# A minibinder against a YybH family protein

The target was a YybH family protein from Gemmatimonas sp. UBA7669.

Target sequence: MTQAIRALFAAAERGDMAALDSLYAGDSLIVMEGAGINRGWTDYRDHHLAPELKEFRNFRYRPFEIEARVSGTMAWANFRYALMADLPDRKVDAVGRGTAILERRGNRWIVRLTHTASRARRAGDPPMP

Starting binder: HELSAEELDEQINEAYRFARRFWREASDDGDYEIPDGLNEESIYFYVAEVLIGEEEAERIRRERR

Predicted complex (target, then binder):
């Protein structure tokens, strides 16, 4: 199960939209990110994720301290992460926390819900993994 | 494939405790942005919606203490 979380971050880091398309639920997906809530993969992909991945340069997006539990065909996980990227007008160096719910479909874990939030890195925060 | 009410409640509560812990740890760790109107009660509803669908989640939410 923790490998599903790592695969999700790795796909985003490399901008692999085909991989991301296969990792998220469709209409039933709920994404809470920062101050926003998105329902459905198409809405989240097209209005948030894809634009951001196109704009980011030198993008690093890595999870750590992953704790997960499996219950039948469902799983949930808490994690921390680090995010670095260059934008046209600034650099991003952030740490974050998140929670996710996943559903097993065949031999794959599909994301049904995520909630992530980040803030600027501060002294004492863990380094980029 | 039909889950008992007890099995459903247990699964929802466990997932909710995980999500609630994320919130509490984030609150202790700094000033993270949270969507307006999201709180411990609304998180329970989102967890329930994912696990059992919107109609059933609303019924259970109304029955929750």
């Amino acid at each position: 199960m923790t490998q599903a979380i790592r695969a999700l971050f790795a796909a985003a880091e490399r901008g692999d939209m085909a991989a991301l398309d296969s990792l998220y639920a469709g209409d039933s997906l709920i994404v809470m990110e920062g101050a926003g809530i998105n329902r459905g993969w198409t809405d989240y992909r097209d209005h948030h994720l894809a634009p951001e991945l196109k704009e980011f340069r030198n993008f690093r997006y890595r999870p750590f301290e992953i704790e997960a539990r499996v219950s039948g065909t469902m799983a949930w996980a808490n994690f921390r992460y680090a995010l670095m990227a260059d934008l046209p007008d600034r650099k991003v160096d952030a740490v974050g926390r998140g929670t996710a719910i996943l559903e097993r479909r065949g031999n794959r874990w599909i994301v049904r819900l995520t909630h992530t939030a980040s803030r600027a890195r501060r002294a004492g925060d863990p380094p980029m993994p | 494939h039909e889950l008992s009410a007890e099995e459903l409640d247990e699964q929802i509560n466990e997932a909710y405790r995980f999500a609630r812990r994320f919130w509490r740890e984030a609150s202790d760790d700094g000033d993270y942005e949270i969507p307006d109107g999201l709180n411990e009660e609304s998180i329970y509803f989102y967890v329930a919606e994912v696990l059992i669908g919107e109609e059933e989640a609303e019924r259970i939410r109304r029955e929750r203490r």

Every structure and binding outcome here is a computed prediction, with no measured affinity behind it.

## The binder's helices

We began with three binder mutations: phenylalanine 18 to glutamine in the first helix, leucine 38 to glycine in the loop, and tyrosine 46 to tryptophan in the second helix. One would have expected this mutant to bind more weakly than the incumbent, our starting design. Phe18 had lain against the target's Arg69 and Trp76, while Leu38 and Tyr46 had covered its Met32. No reliable pose emerged, perhaps because both patches were disturbed at once.

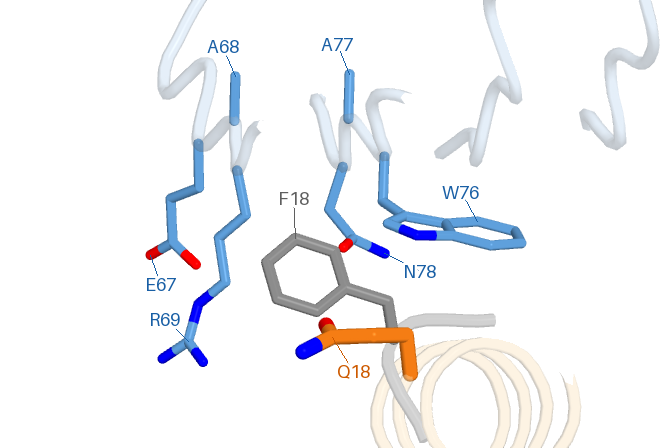
Phenylalanine 18 to glutamine near target Arg69, Trp76 and Asn78, with the old side chain gray, the new one orange and the target blue. In every panel, a dashed line is a polar contact in that particular model; the text follows the consensus of the predictions, so the two can differ.

Arginine 21 to aspartate and phenylalanine 22 to aspartate, placed in the incumbent's first helix, shifted predicted binding unfavorably. Position 21 lost its salt bridge to target Glu67. Asp22 paired with target Arg97 but gave up the ring's packing on Gly98, Thr99 and His115. The binder's Glu25 and Asp29 lost their own bridges to that arginine, so the new charge seemed only to displace existing partners.

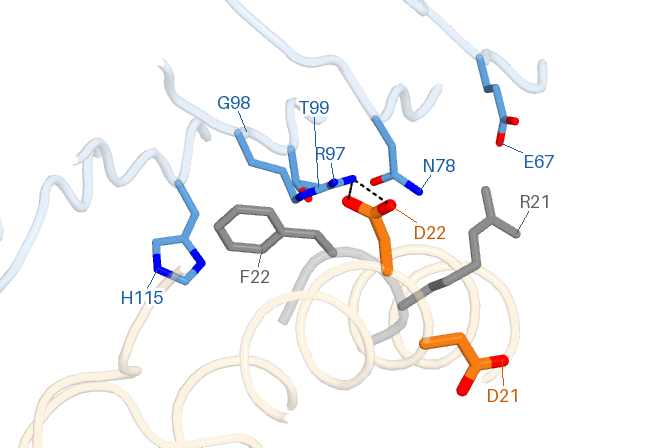
Arginine 21 and phenylalanine 22 to aspartate, near target Glu67, Arg97 and His115.

After alanine 15 to isoleucine in the first helix and valine 50 to alanine in the second, the binder was predicted to bind tighter. Ile15 still touched target Trp76 and now reached Ile101. Ala50 released that same isoleucine but kept its backbone hydrogen bond to target Arg112. Plausibly, one helix filled hydrophobic space that the other had vacated. This pair became part of the incumbent.

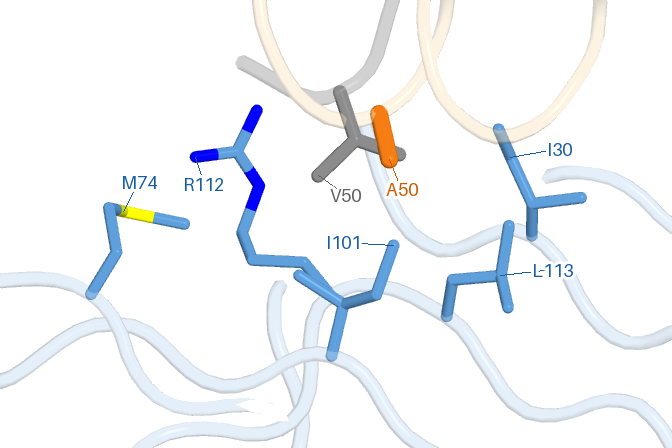
Valine 50 to alanine, near target Ile101, Arg112 and Leu113.

Once phenylalanine 18 to methionine and, in the second helix, glutamate 49 to glutamine were made, the binder was predicted to grip far more loosely than the incumbent. Met18 no longer packed on target Arg69, and neutral Gln49 lost the salt bridge to target Arg39. The missing ring, the missing charge or both could have been responsible.

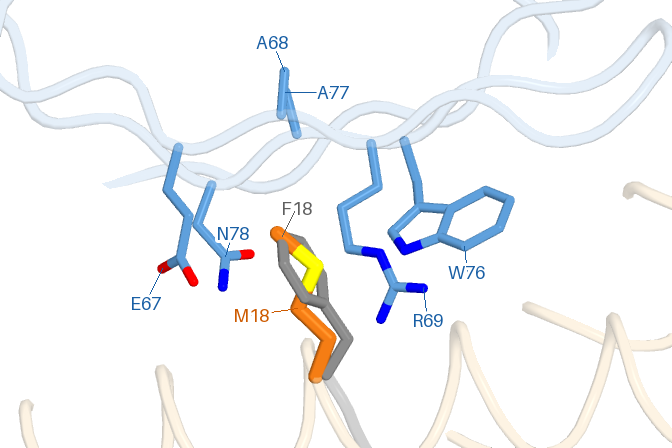
Phenylalanine 18 to methionine, near target Glu67, Arg69 and Trp76.

For isoleucine 15 to leucine, alanine 19 to asparagine and alanine 50 to tyrosine, the predicted verdict was a large setback. The model could not place this binder with confidence. Ala19, in the first helix, had only grazed target Asn78 and Thr99, and Ala50 had sat against target Leu113. Larger side chains might have crowded those sites, and leucine might have lost Ile15's fit.

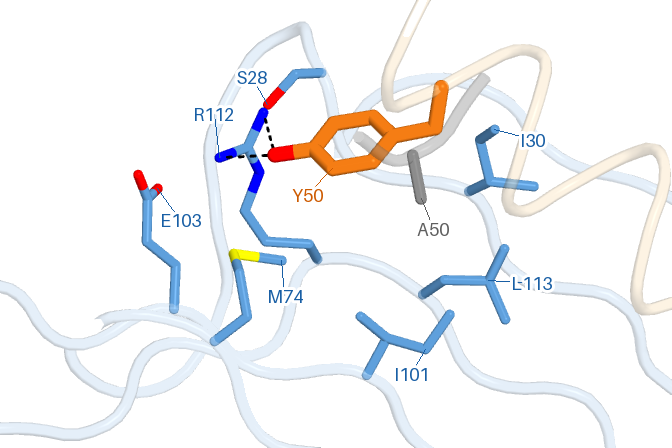
Alanine 50 to tyrosine, near target Ile101, Arg112 and Leu113.

## The loop and the surrounding helices

With aspartate 31 to glycine in the loop and glutamate 54 to arginine in the third helix, binding was expected to be better. That was surprising, since Gly31 gave up salt bridges to target Arg97 and Arg119, and Arg54 packed against the like-charged target Arg39. However, the binder's Asp29 gained bridges to target Arg119 and Arg122, so a flexible glycine may have let that region settle differently. The incumbent took on both mutations.

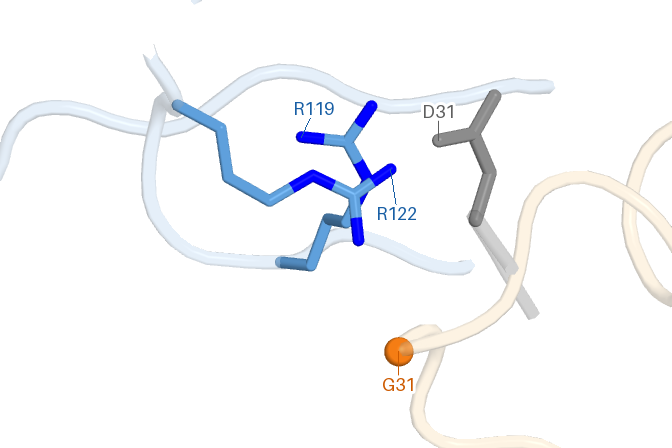
Aspartate 31 to glycine near target Arg119 and Arg122, with the old binder laid onto the new pose.

Next came phenylalanine 18 to tryptophan and glutamate 49 to aspartate. One would have expected this mutant to bind far more weakly than the incumbent. Trp18 covered much the same surface, and Asp49 kept the bridge to target Arg39, so their own contacts explained little. Nearby, the binder's Phe22 left target Asn78 and Phe79, and its Trp23 left target Arg97, hinting that the helix's large rings had trouble fitting together.

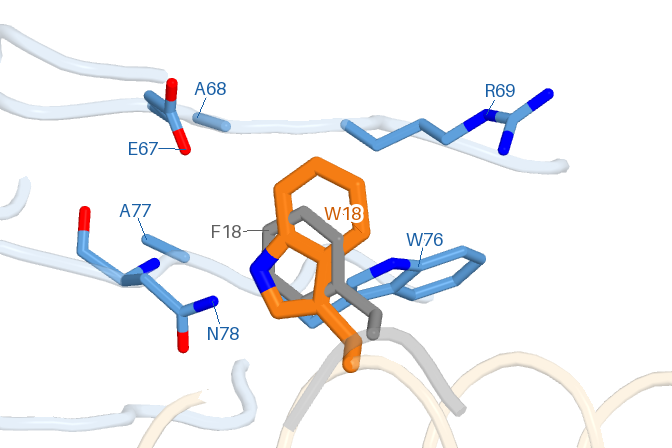
Phenylalanine 18 to tryptophan, near target Ala68, Arg69 and Trp76.

Isoleucine 15 to glutamine and arginine 54 to glycine, placed in the incumbent, shifted predicted binding sharply for the worse. Gln15 stayed on target Trp76 but lost Ile101, and Gly54 lost its hold on target Arg39. A polar amide probably suited the hydrophobic patch poorly, and glycine may also have loosened the third helix.

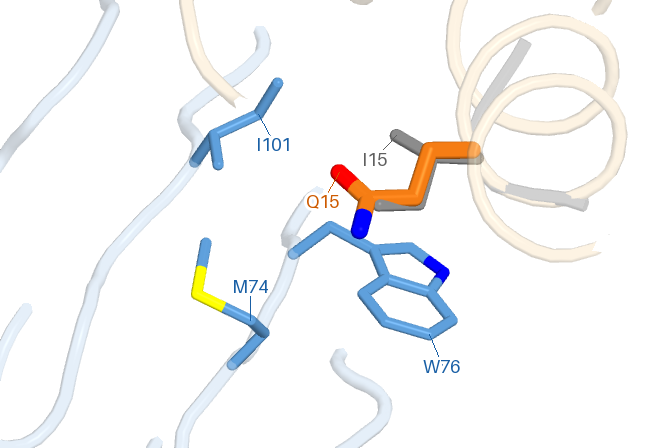
Isoleucine 15 to glutamine, near target Met74, Trp76 and Ile101.

After phenylalanine 18 to tryptophan, glutamate 33 to lysine in the loop, and tyrosine 46 to glutamate, the binder was predicted to bind much more loosely. Trp18 lost the backbone hydrogen bond to target Asn78, and the binder's Trp23 again left target Arg97. Lys33 skimmed the surface as glutamate had. Glu46 kept tyrosine's contacts with target Met32, Leu113 and His115, but burying a charge there may have been costly.

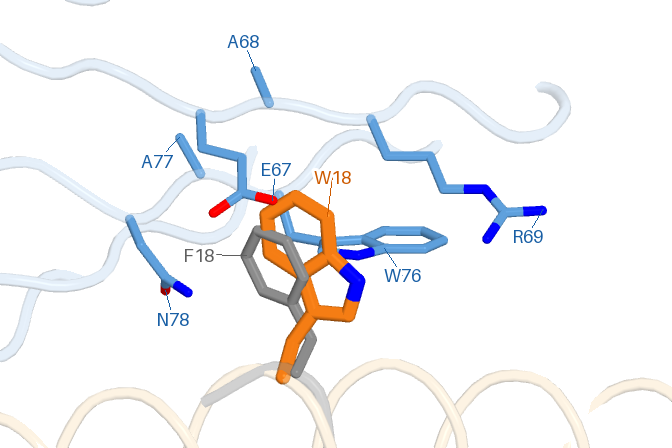
Phenylalanine 18 to tryptophan, near target Trp76, Ala77 and Asn78.

Once alanine 19 to valine and glutamate 33 to tyrosine were made, the modelled grip was looser than the incumbent's. Both positions had scarcely touched the target. Now Val19 packed on its Thr99, and Tyr33 on its Gly34 and Ala35. The contacts did not explain the decline, which showed that more packing need not mean a better prediction.

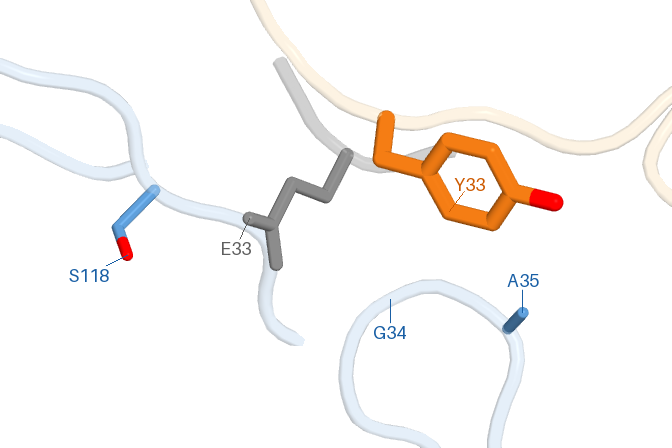
Glutamate 33 to tyrosine, near target Gly34, Ala35 and Ser118.

The prediction for glutamate 25 to aspartate in the first helix, with valine 47 to lysine in the second, amounted to a large setback. Asp25 turned a glancing contact with target Arg97 into a salt bridge. Lys47, though, brought a charge to hydrophobic target Ile101, and the neighboring binder Tyr46 lost target Leu113 and its hydrogen bond to His115. That disruption may have outweighed the new bridge.

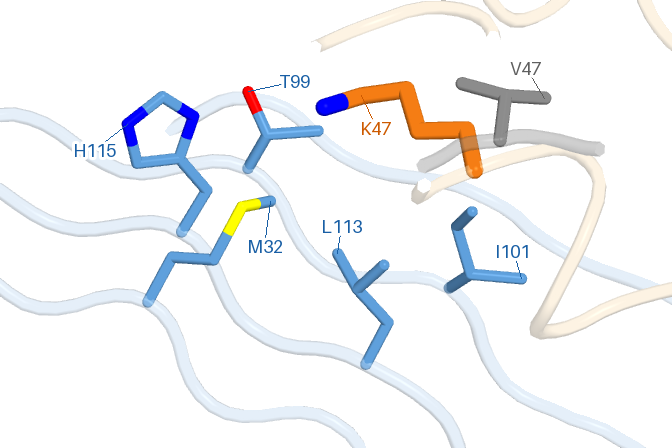
Valine 47 to lysine, near target Ile101, Leu113 and His115.

## Along the first helix

With glutamate 14 to lysine, phenylalanine 18 to glutamine and glutamate 25 to isoleucine, binding was expected to be much poorer. Lys14 still packed on target Trp76, and Ile25 only brushed target Arg97. Gln18 made hydrogen bonds to target Trp76 and the backbone of Glu67, but lost much of the ring's packing. Those bonds may have been a poor exchange, and removing acids from an arginine-rich surface may have added to the cost.

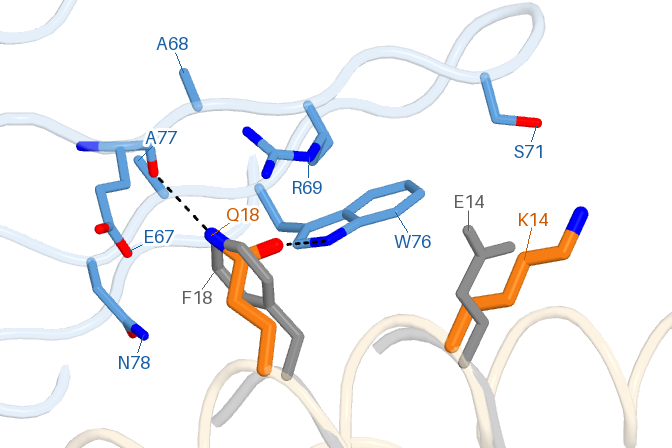
Phenylalanine 18 to glutamine and glutamate 14 to lysine, near target Glu67, Arg69 and Trp76.

Then came phenylalanine 18 to tryptophan, tryptophan 23 to leucine and glutamate 49 to aspartate. One would have expected this mutant to bind more tightly than the incumbent. Trp18 spread across target Glu67 to Arg69 and Trp76 to Asn78, and Asp49 kept its bridge to target Arg39. Leu23 gave up tryptophan's broad contact with the target's strands, merely brushing His115, while the binder's Phe22 moved onto target Thr99. All three mutations entered the incumbent.

Without Leu23, the other two mutations had fared far worse in the same binder, so position 23 made the difference in this setting. Perhaps shrinking it let the helix seat Trp18 and Phe22 together.

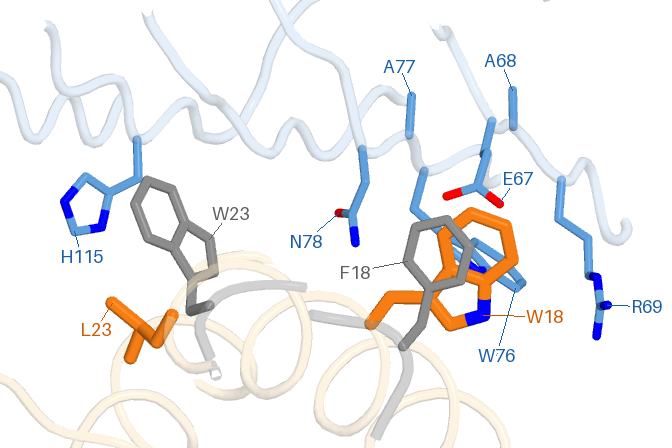
Phenylalanine 18 to tryptophan and tryptophan 23 to leucine, near target Arg69, Trp76 and His115.

Glutamate 14 to aspartate and isoleucine 15 to alanine, placed in this incumbent, moved predicted binding in an unfavorable direction. Asp14 preserved the salt bridge to target Arg69. Ala15 could not reach target Ile101, and the binder's Leu51 lost that contact too. As with glutamine at 15, leaving Ile101 less covered was a plausible cause.

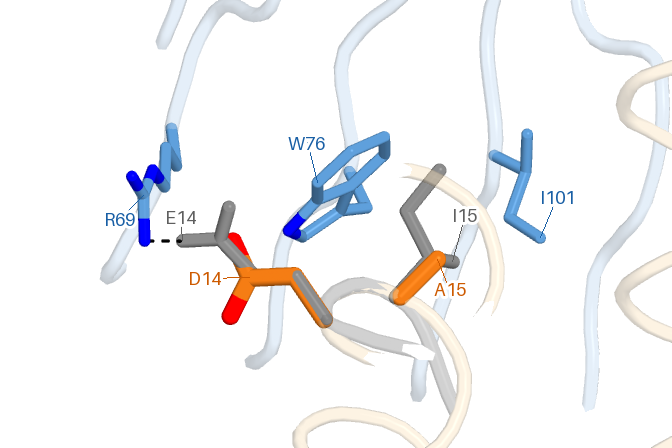
Glutamate 14 to aspartate and isoleucine 15 to alanine, near target Arg69, Trp76 and Ile101.

After phenylalanine 22 to glutamate, together with glycine 30 to proline and glutamate 33 to glycine in the loop, the binder was predicted to bind far more loosely. Glu22 paired with target Arg97 but left Thr99 and His115, much as aspartate had. Pro30 lost the backbone hydrogen bonds to target Arg119 and Arg122, perhaps because its ring restricted the loop. Gly33 no longer packed on target Gly34 and Ala35.

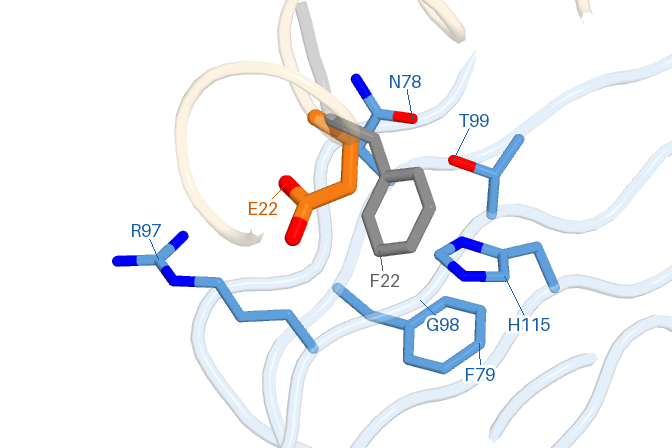
Phenylalanine 22 to glutamate, near target Arg97, Thr99 and His115.

## The loop and its flanks

Once aspartate 29 to tryptophan, glycine 31 to leucine and glutamate 33 to histidine were made, the predicted grip was much looser than the incumbent's. No dependable pose was found. Asp29, at the end of the first helix, had bridged target Arg97, Arg119 and Arg122. Tryptophan could not supply that charge, and leucine may have constrained the loop beside it.

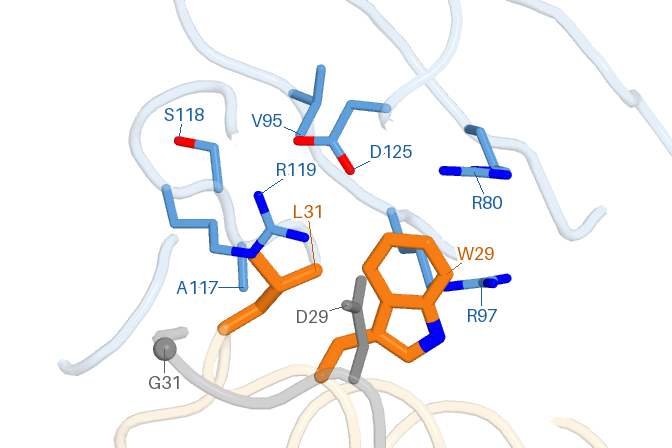
Aspartate 29 to tryptophan and glycine 31 to leucine, near target Arg97, Ser118 and Arg119.

For glutamate 33 to lysine and, in the second helix, leucine 51 to phenylalanine, the computed result was a major setback. Lys33 kept target Gly34 but lost Ala35, while Phe51 kept target Met74 but lost Ile101. The rigid ring may have fitted poorly, or the positive charge may have been unwelcome near the target's arginines.

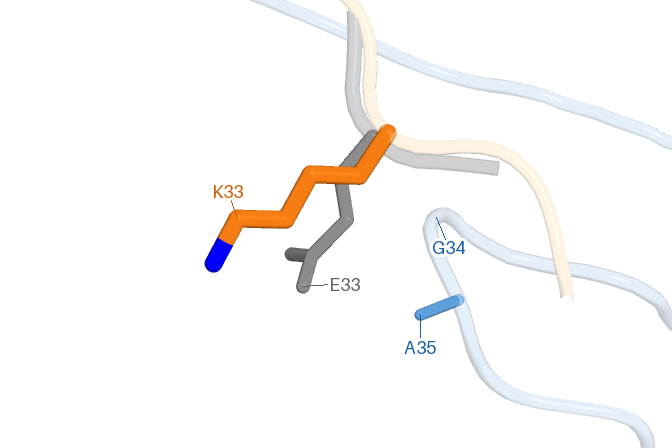
Glutamate 33 to lysine, near target Gly34 and Ala35.

With isoleucine 34 to valine and proline 35 to alanine, both in the loop, binding was expected to be poorer. The shorter Val34 all but lost its packing on target His115. The binder's Ala35 stayed on target Ala35 and Ile37 and gained a backbone hydrogen bond to target Gly34. That bond may not have repaid the lost packing and proline's rigidity.

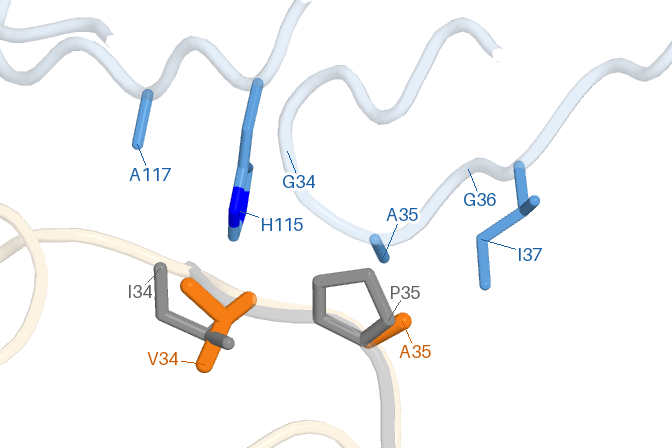
Proline 35 to alanine and isoleucine 34 to valine, near target Gly34, Ile37 and His115.

We then had glutamate 14 to histidine, tyrosine 32 to glutamine and alanine 50 to tyrosine. One would have expected this mutant to bind far more weakly than the incumbent, and its placement was uncertain. His14 removed the acid that had paired with target Arg69. Gln32 replaced a loop ring that had lain across target Gly96, Arg97 and Ala117 to Arg119. Tyr50 may again have crowded target Leu113.

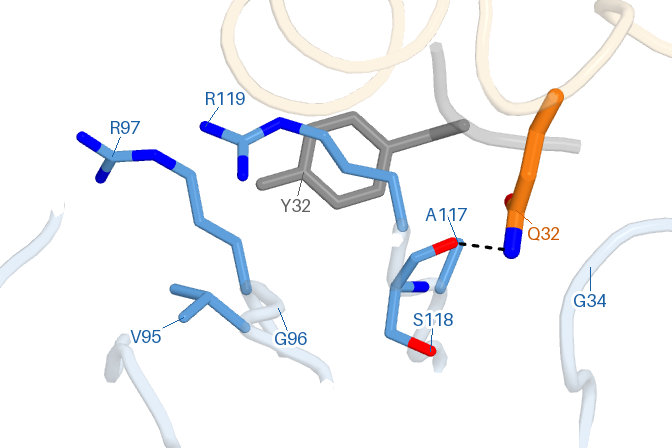
Tyrosine 32 to glutamine, near target Gly96, Arg97 and Arg119.

## What the target wants

The best design carried Ile15, Trp18, Leu23, Gly31, Asp49, Ala50 and Arg54. It had a confidently modelled interface and was predicted to bind far better than the start.

Final binder: HELSAEELDEQINEIYRWARRFLREASDDGGYEIPDGLNEESIYFYVADALIGREEAERIRRERR

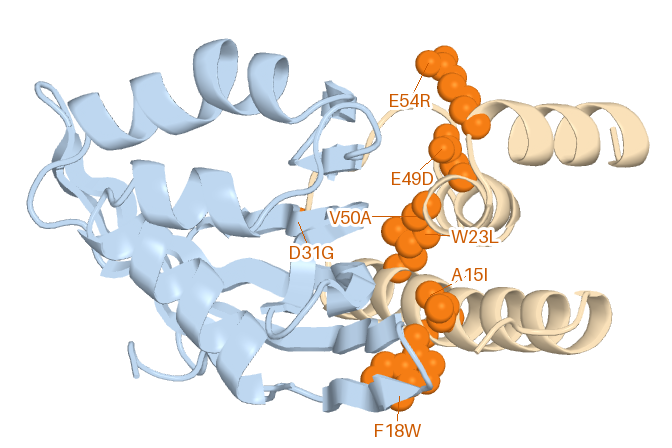
The final complex, with the target pale blue, the binder pale orange and side chains that differ from the start as orange spheres.

Because mutations came in groups, most single-position preferences remained inferences. The predictions favored aromatic binder residues lying across the target's strands: position 18 by Arg69 and Trp76, Phe22 by Gly98 and His115, Tyr32 by Ala117 to Arg119, and Tyr46 by Met32. Tryptophan at 18 was favored only alongside the smaller leucine at 23. Around target Ile101, they favored the binder's aliphatic Ile15, Val47 and Leu51, with a small alanine at 50.

They also favored complementary charges, with binder acids at 14 for target Arg69, at 29 for Arg97, Arg119 and Arg122, and at 49 for Arg39, plus binder Arg21 for target Glu67. The binder's Arg54 was an exception whose own contribution stayed unclear. Its loop did best with glycines at 30 and 31 and with Glu33, Ile34 and Pro35 intact.

The predictions argued against charges at the binder's packing positions 22, 46 and 47, glutamine at 15 or 18, tyrosine at 50, and bulk at 29 and 31. Mutants that traded hydrophobic packing for a new salt bridge or hydrogen bond were repeatedly predicted to bind more weakly.